How does a small protein hold on to a helical surface that is greasy in one part and crowded with arginines in another? It has to cover the nonpolar side chains without stranding the charges beside them. That is the problem posed by this site on a TetR family transcriptional regulator from Actinomycetes.

Target: MAARRERRLRRGDGGAGDAKDRARPAGRLTFSERLRPIDLAVRDWARRDPAVAERLRRVDNRRMELLRETIGTFCTDPDEIEARSLMAFCMAIGSHFLAAEHPGRTRAEVIETAGSLILDRPPHRLGH

Starting binder, an 83-residue minibinder: MSLFEIKIKLMSSPEVYQLLIEDEDDEDREVGDHLMLLLIDGESPEELLEGVDKFLERFGKNKKVKKIKKRFEEFKKVLRENM

Structure prediction before any mutation:
Amino acid sequence: MAARRERRLRRGDGGAGDAKDRARPAGRLTFSERLRPIDLAVRDWARRDPAVAERLRRVDNRRMELLRETIGTFCTDPDEIEARSLMAFCMAIGSHFLAAEHPGRTRAEVIETAGSLILDRPPHRLGH
Amino acid sequence: MSLFEIKIKLMSSPEVYQLLIEDEDDEDREVGDHLMLLLIDGESPEELLEGVDKFLERFGKNKKVKKIKKRFEEFKKVLRENM
Repeated sequence: MAARRERRLRRGDGGAGDAKDRARPAGRLTFSERLRPIDLAVRDWARRDPAVAERLRRVDNRRMELLRETIGTFCTDPDEIEARSLMAFCMAIGSHFLAAEHPGRTRAEVIETAGSLILDRPPHRLGH
Repeated sequence: MSLFEIKIKLMSSPEVYQLLIEDEDDEDREVGDHLMLLLIDGESPEELLEGVDKFLERFGKNKKVKKIKKRFEEFKKVLRENM
């Protein structure tokens, strides 16, 4: 489930300062109320509600299981499977928090390249 | 209406909100966990619609889910209108 979200991450974030870089009128009302992914809303809610935090922990565990299954189709080292899964999950979540700009590139282009690095690279064990 | 607004509208209904914050037993816990997961994972109206159908198929006999089945059907209608 989380792996599919990596390929479909919503572009942009709450950092409205980047609106001028998109070559479209950043001040138009149609984009002034950009909605954050529901993932961010749930994680913010979890900071205030212990029952939600506990549920989110269980849901995140299921999402990690799916990532391990997906990465396990082409990677056999369990330490590498875990690390690639964590990197993919962190990228999916973190992309919603980062306000950083990418000179000469869109966030979507950078995420696609990062996804390729995480999912397509050969295993990295000391014997390589 | 954006997919985010549709999801927030569902999560804000009192009975659905209760499913997300209240666990009376192990089945209710699984209901809430899967509901949260489907809301997080659905990145298109098509994906979310499929997820809701699977959710109702799996949990449709749960007493809390039965109570709000009409709300889920209304939600599905809104999703179809935004495809």

The target's nonpolar patch includes I38, V42, W45 and V59, and is bordered by R55, R58, R62 and R63. Every substitution is made in the binder, on the running best, which at first is the starting design. All structures and effects on binding come from computed models of the complex, not from measurements.

Q: Binder E22 grazes target R55, while binder R29 makes a backbone hydrogen bond with R55 and lies against the like-charged R58. What does E22W+R29E do?

A: The variant is predicted to bind more weakly, and the model cannot place it reliably. Any benefit of relieving the charge repulsion may be outweighed by a bulky tryptophan in the loop.

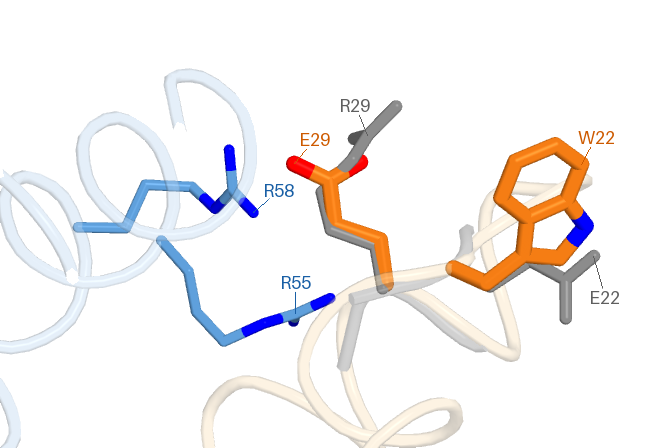
R29E and E22W laid onto the earlier pose near target R55 and R58, with old side chains gray, new ones orange and target residues blue. Dashes in these pictures mark polar contacts in a single prediction; some don't hold up in repeat predictions, and the text doesn't count them.

Q: Binder M36 nestles among target V42, R55, L56 and V59. What if it changes along with R29, the neighbor of target R58, in R29Y+M36L?

A: Binding is much less likely, by the model, and no dependable pose emerges. Branched leucine may fit poorly where flexible methionine reaches, though the tyrosine could also be responsible.

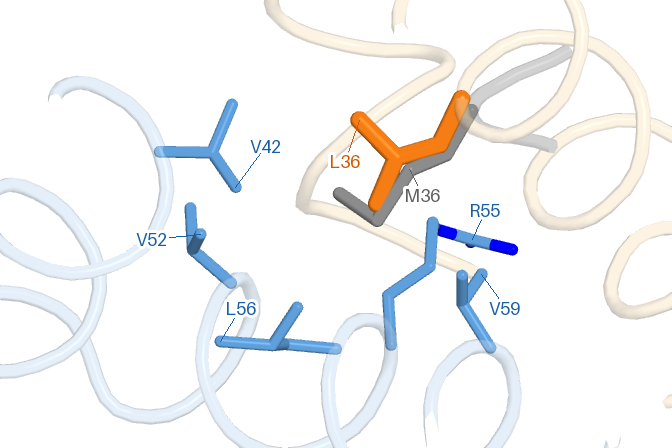
M36L among target V42, V52, R55, L56 and V59.

Q: Binder F4 rests on target P37 and I38, and binder G32 just brushes target R55. How does F4L+G32V fare?

A: It is computed to be strongly unfavorable, with an uncertain pose. Leucine offers less surface than the ring, and valine may crowd the space glycine leaves open.

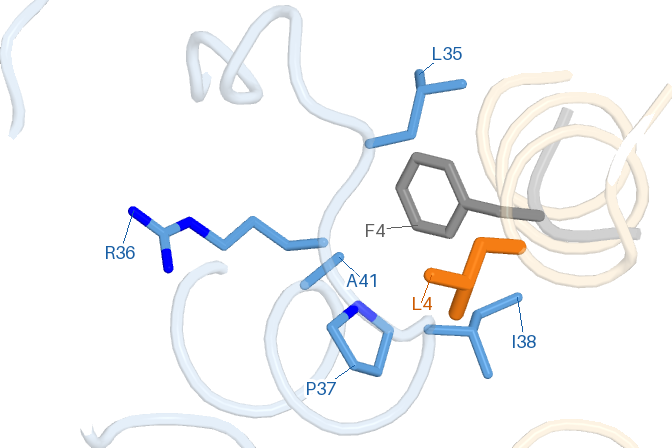
F4L near target P37, I38 and A41.

Q: Binder D33 forms salt bridges with target R55 and R58, and binder I40 touches target D39. What about D33K+I40W?

A: The pair is predicted to weaken binding greatly, and the binder finds no trustworthy position. Lysine facing arginines probably turns attraction into repulsion, and tryptophan may be too large.

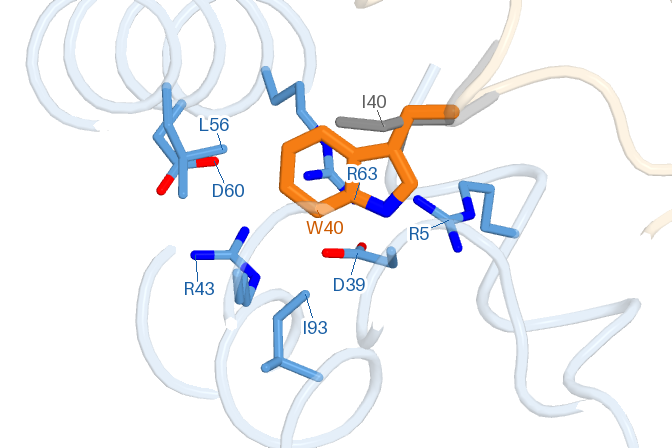
I40W laid onto the earlier pose near target D39, R43 and R63.

Q: Binder I8 touches target I38, and R29 still sits beside target R58. What follows from I8W+R29H?

A: This variant is predicted to bind far more tightly and becomes the running best. W8 spreads across target I38, A41 and W45, while H29 keeps the backbone bond to R55 and the contact with R58. The pose shifts: binder Y17 gains a hydrogen bond to target D49, binder L20 and I21 leave W45, and binder D23 loses its salt bridge to R55. Broader nonpolar cover and less repulsion from the mostly neutral histidine may both contribute.

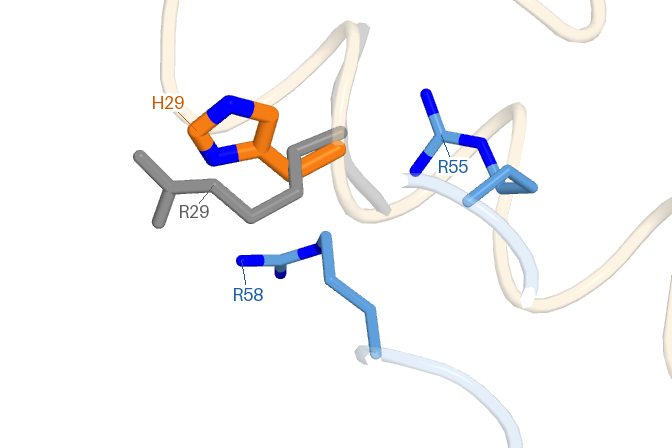
R29H beside target R55 and R58, with the old binder laid onto the new pose.

Q: Binder S12 hardly reaches target W45, and binder D41 hardly reaches target R63. What does S12K+D41E change?

A: It is predicted to strengthen binding, and both substitutions are carried forward in the new running best. K12 lies against W45, E41 forms a salt bridge with R63, and binder L20 returns to W45. Longer side chains plausibly close both gaps.

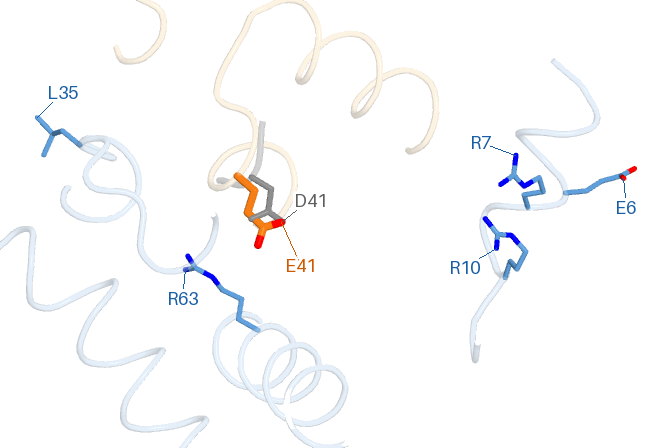
D41E with target R63 and L35 among the surrounding residues.

Q: Binder F4 now covers target P37, I38 and A41, and binder I40 meets target D39 and V42. What happens with F4Y+I40E?

A: The variant is far less likely to bind, by the model. Y4 hydrogen-bonds to target D44, and E40 pairs with target R43 and R63 but approaches the like-charged D60. The pose shifts, pulling binder W8 off I38 and V42, and K12 off W45. The new polar bonds apparently cannot repay the lost packing.

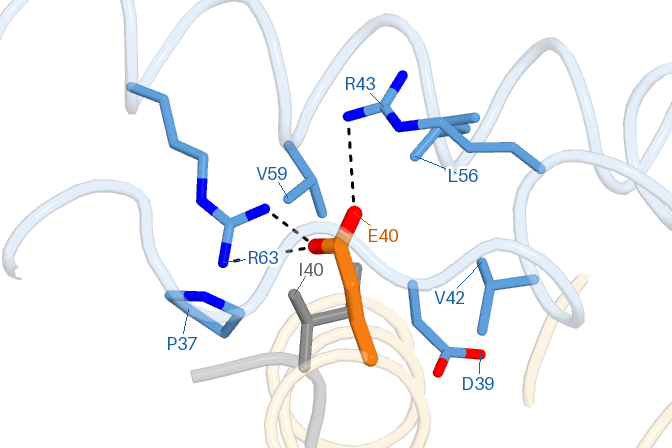
I40E near target D39, V42, R43 and R63.

Q: Take G32, at the fringe of target R55, and I40, against target D39 and V42. What of G32A+I40L?

A: Predicted binding is about the same, so the running best stays. A32 meets R55 and L40 adds target I38 and R63, but binder M11 and L20 lose W45. The gains and losses may cancel.

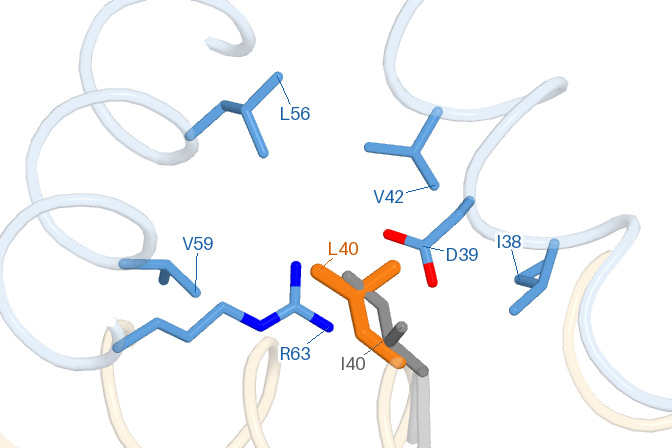
I40L among target I38, D39, V42 and R63.

Q: Binder H34 skims target R62. What if it changes alongside I40, the neighbor of target D39 and V42, in H34T+I40L?

A: The model sees little difference. T34 hydrogen-bonds to R62 and L40 again reaches further, but binder D33 loses its salt bridge to R62 and L20 leaves W45. R62 seems merely to swap partners.

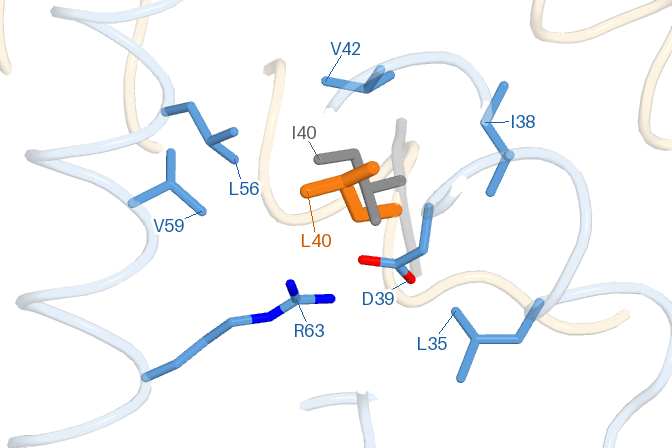
I40L with target I38, D39, V42, V59 and R63.

Q: Binder L39 has only a glancing contact with target I38, and I40 rests on target D39 and V42. How does L39V+I40L compare?

A: It is computed to be roughly neutral and is not kept. V39 stays marginal, and L40's added contacts with target I38 and R63 bring no evident benefit. Position 40 appears to accept either aliphatic side chain.

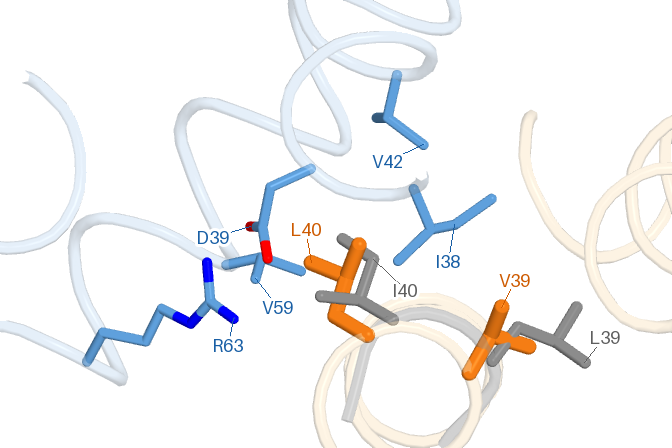
I40L and L39V near target I38, D39, V42 and R63.

Q: Binder E30 forms a salt bridge with target R62, and binder D33 with R55, R58 and R62. What is the effect of E30A+D33Y?

A: Much weaker binding is predicted. A30 makes no lasting contact, and Y33 lies against target R58, V59 and R62 without offering a charge. The arginines probably need their acidic partners more than extra packing.

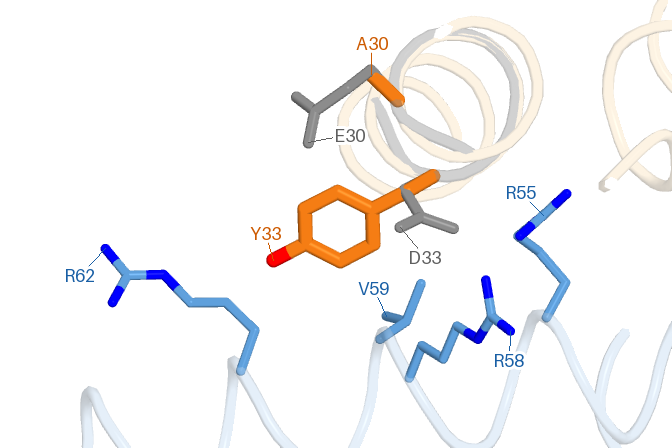
D33Y and E30A near target R55, R58, V59 and R62, with the old binder laid onto the new pose.

Q: G32 only skirts target R55, and binder E57 has no regular partner on the target. What comes of G32A+E57K?

A: Binding is about as likely as before, by the model. A32 touches R55, K57 stays out of the interface, and binder L20 slips off target W45. There seems little to gain here.

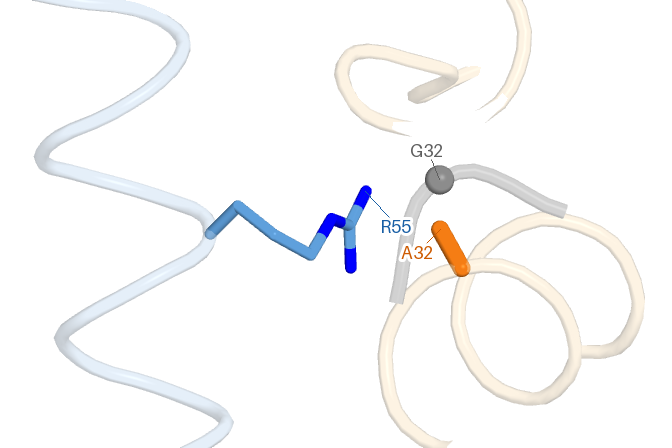
G32A beside target R55.

Q: Binder M11 covers target I38, V42 and W45, while binder L20 touches W45 and makes a backbone hydrogen bond with target R55. What does M11T+L20I do?

A: The pair is computed to be highly unfavorable, and its placement is unreliable. Short, polar threonine probably cannot cover the patch, and isoleucine's branching near the backbone may disturb position 20.

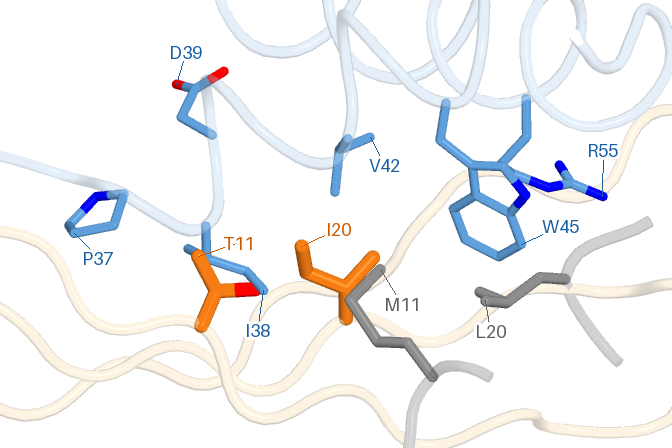
M11T and L20I laid onto the earlier pose near target I38, V42, W45 and R55.

Q: F4 contacts target P37, I38 and A41, and L20 contacts target W45 and R55. How about F4L+L20V?

A: This is predicted to weaken binding sharply, with no convincing pose. Both side chains shrink, which may loosen the hold on the nonpolar patch from either side.

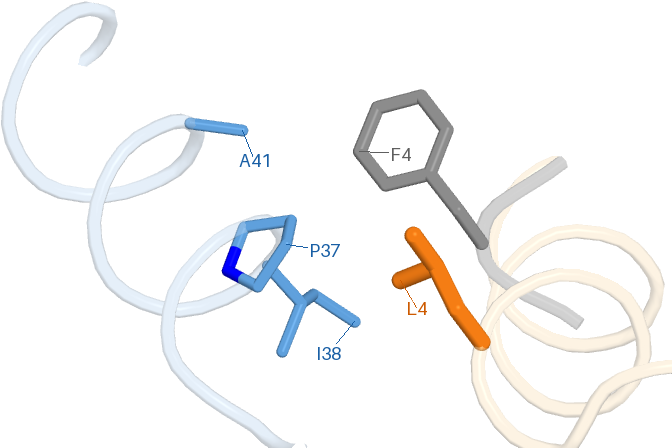
F4L beside target P37, I38 and A41.

Q: D33 pairs with target R55, R58 and R62, and H34 lightly touches R62. What happens with D33W+H34W?

A: By the model, the variant is much less likely to bind. W33 leans on R58 and R62, W34 finds no stable contact, and the pose shifts, breaking binder E30's salt bridge to R62. Again, an aromatic ring seems a poor replacement for the acid.

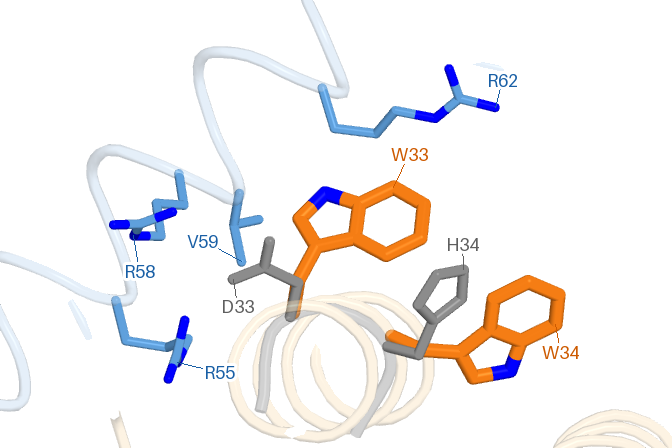
D33W and H34W near target R55, R58, V59 and R62.

Q: L20 adjoins target W45 and R55, and M36 sits among target V42, R55, L56 and V59. What is expected of L20I+M36R?

A: It is predicted to bind far more weakly, and the pose is in doubt. Arginine would put positive charge in a largely nonpolar hollow beside R55, though L20I may share the blame.

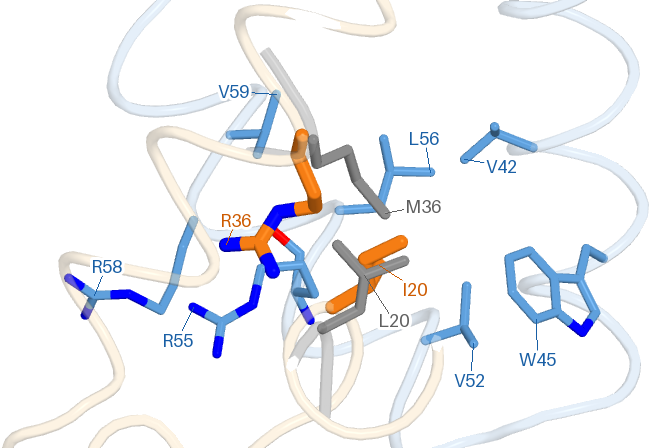
M36R and L20I laid onto the earlier pose near target V42, W45, R55, L56 and V59.

Q: Binder K12 lies along target W45, and binder E43 now has no persistent contact. What does K12A+E43Q bring?

A: The change is computed to be unfavorable. Q43 touches target R34, but A12 scarcely reaches W45, and binder W8 and I40 lose target V42. Lysine's long carbon chain may help seat this part of the interface.

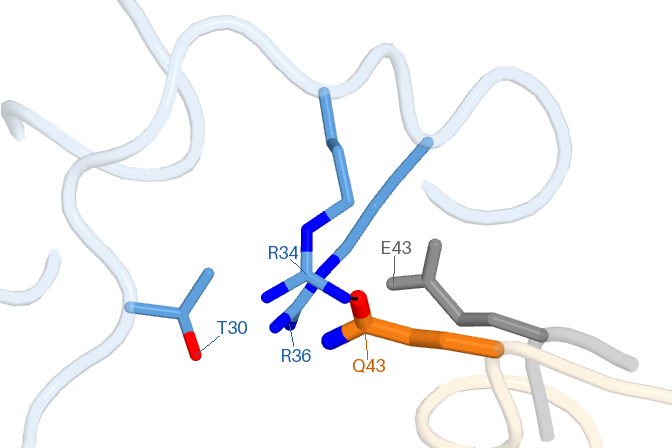
E43Q near target T30, R34 and R36.

Q: Binder W8 spans target I38, A41, V42 and W45, while E43 remains unpaired. What about W8E+E43S?

A: Weaker binding is predicted. E8 only grazes I38 and A41, and S43 only grazes target R34. Losing the ring's broad cover is the likeliest cause, although the substitutions are not tested apart.

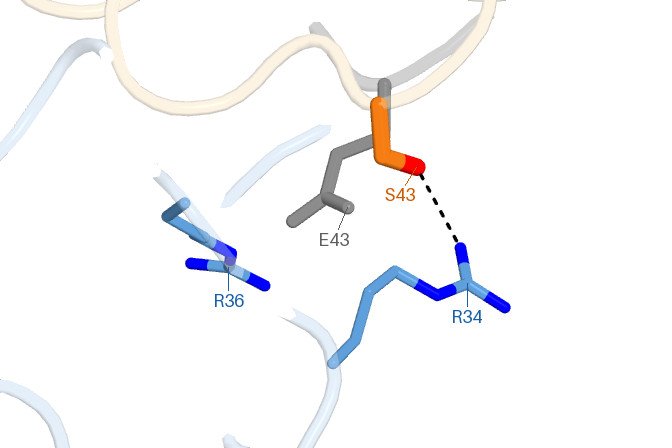
E43S near target R34 and R36.

The best design overall carries I8W+S12K+R29H+D41E. It is predicted to bind far more tightly than the start, with a confidently modelled interface.

Final binder: MSLFEIKWKLMKSPEVYQLLIEDEDDEDHEVGDHLMLLLIEGESPEELLEGVDKFLERFGKNKKVKKIKKRFEEFKKVLRENM

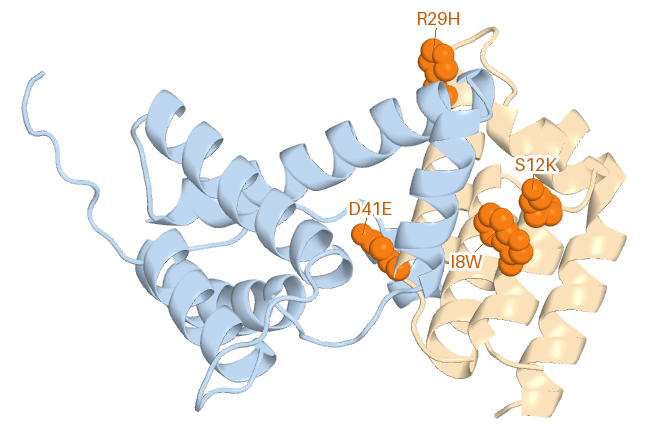
The final complex, with the target pale blue, the binder pale orange and side chains that differ from the start as orange spheres.

So what does this target want? Because substitutions come in pairs, each position's role is an inference. Over target I38, V42 and W45, the predictions favor broad nonpolar cover from binder F4, W8, M11 and L20, edged by the long chain of K12 and by Y17, which also bonds to target D49. They favor flexible methionine at binder position 36, against target L56 and V59, and isoleucine or leucine at 40.

Along the target's arginines, they favor acids: binder D33 for R55, R58 and R62, E30 for R62, and E41 for R63, with histidine at 29 beside R58. They disfavor shrinking or charging the nonpolar anchors, replacing D33 with a base or a ring, and adding polar bonds at the cost of the central packing.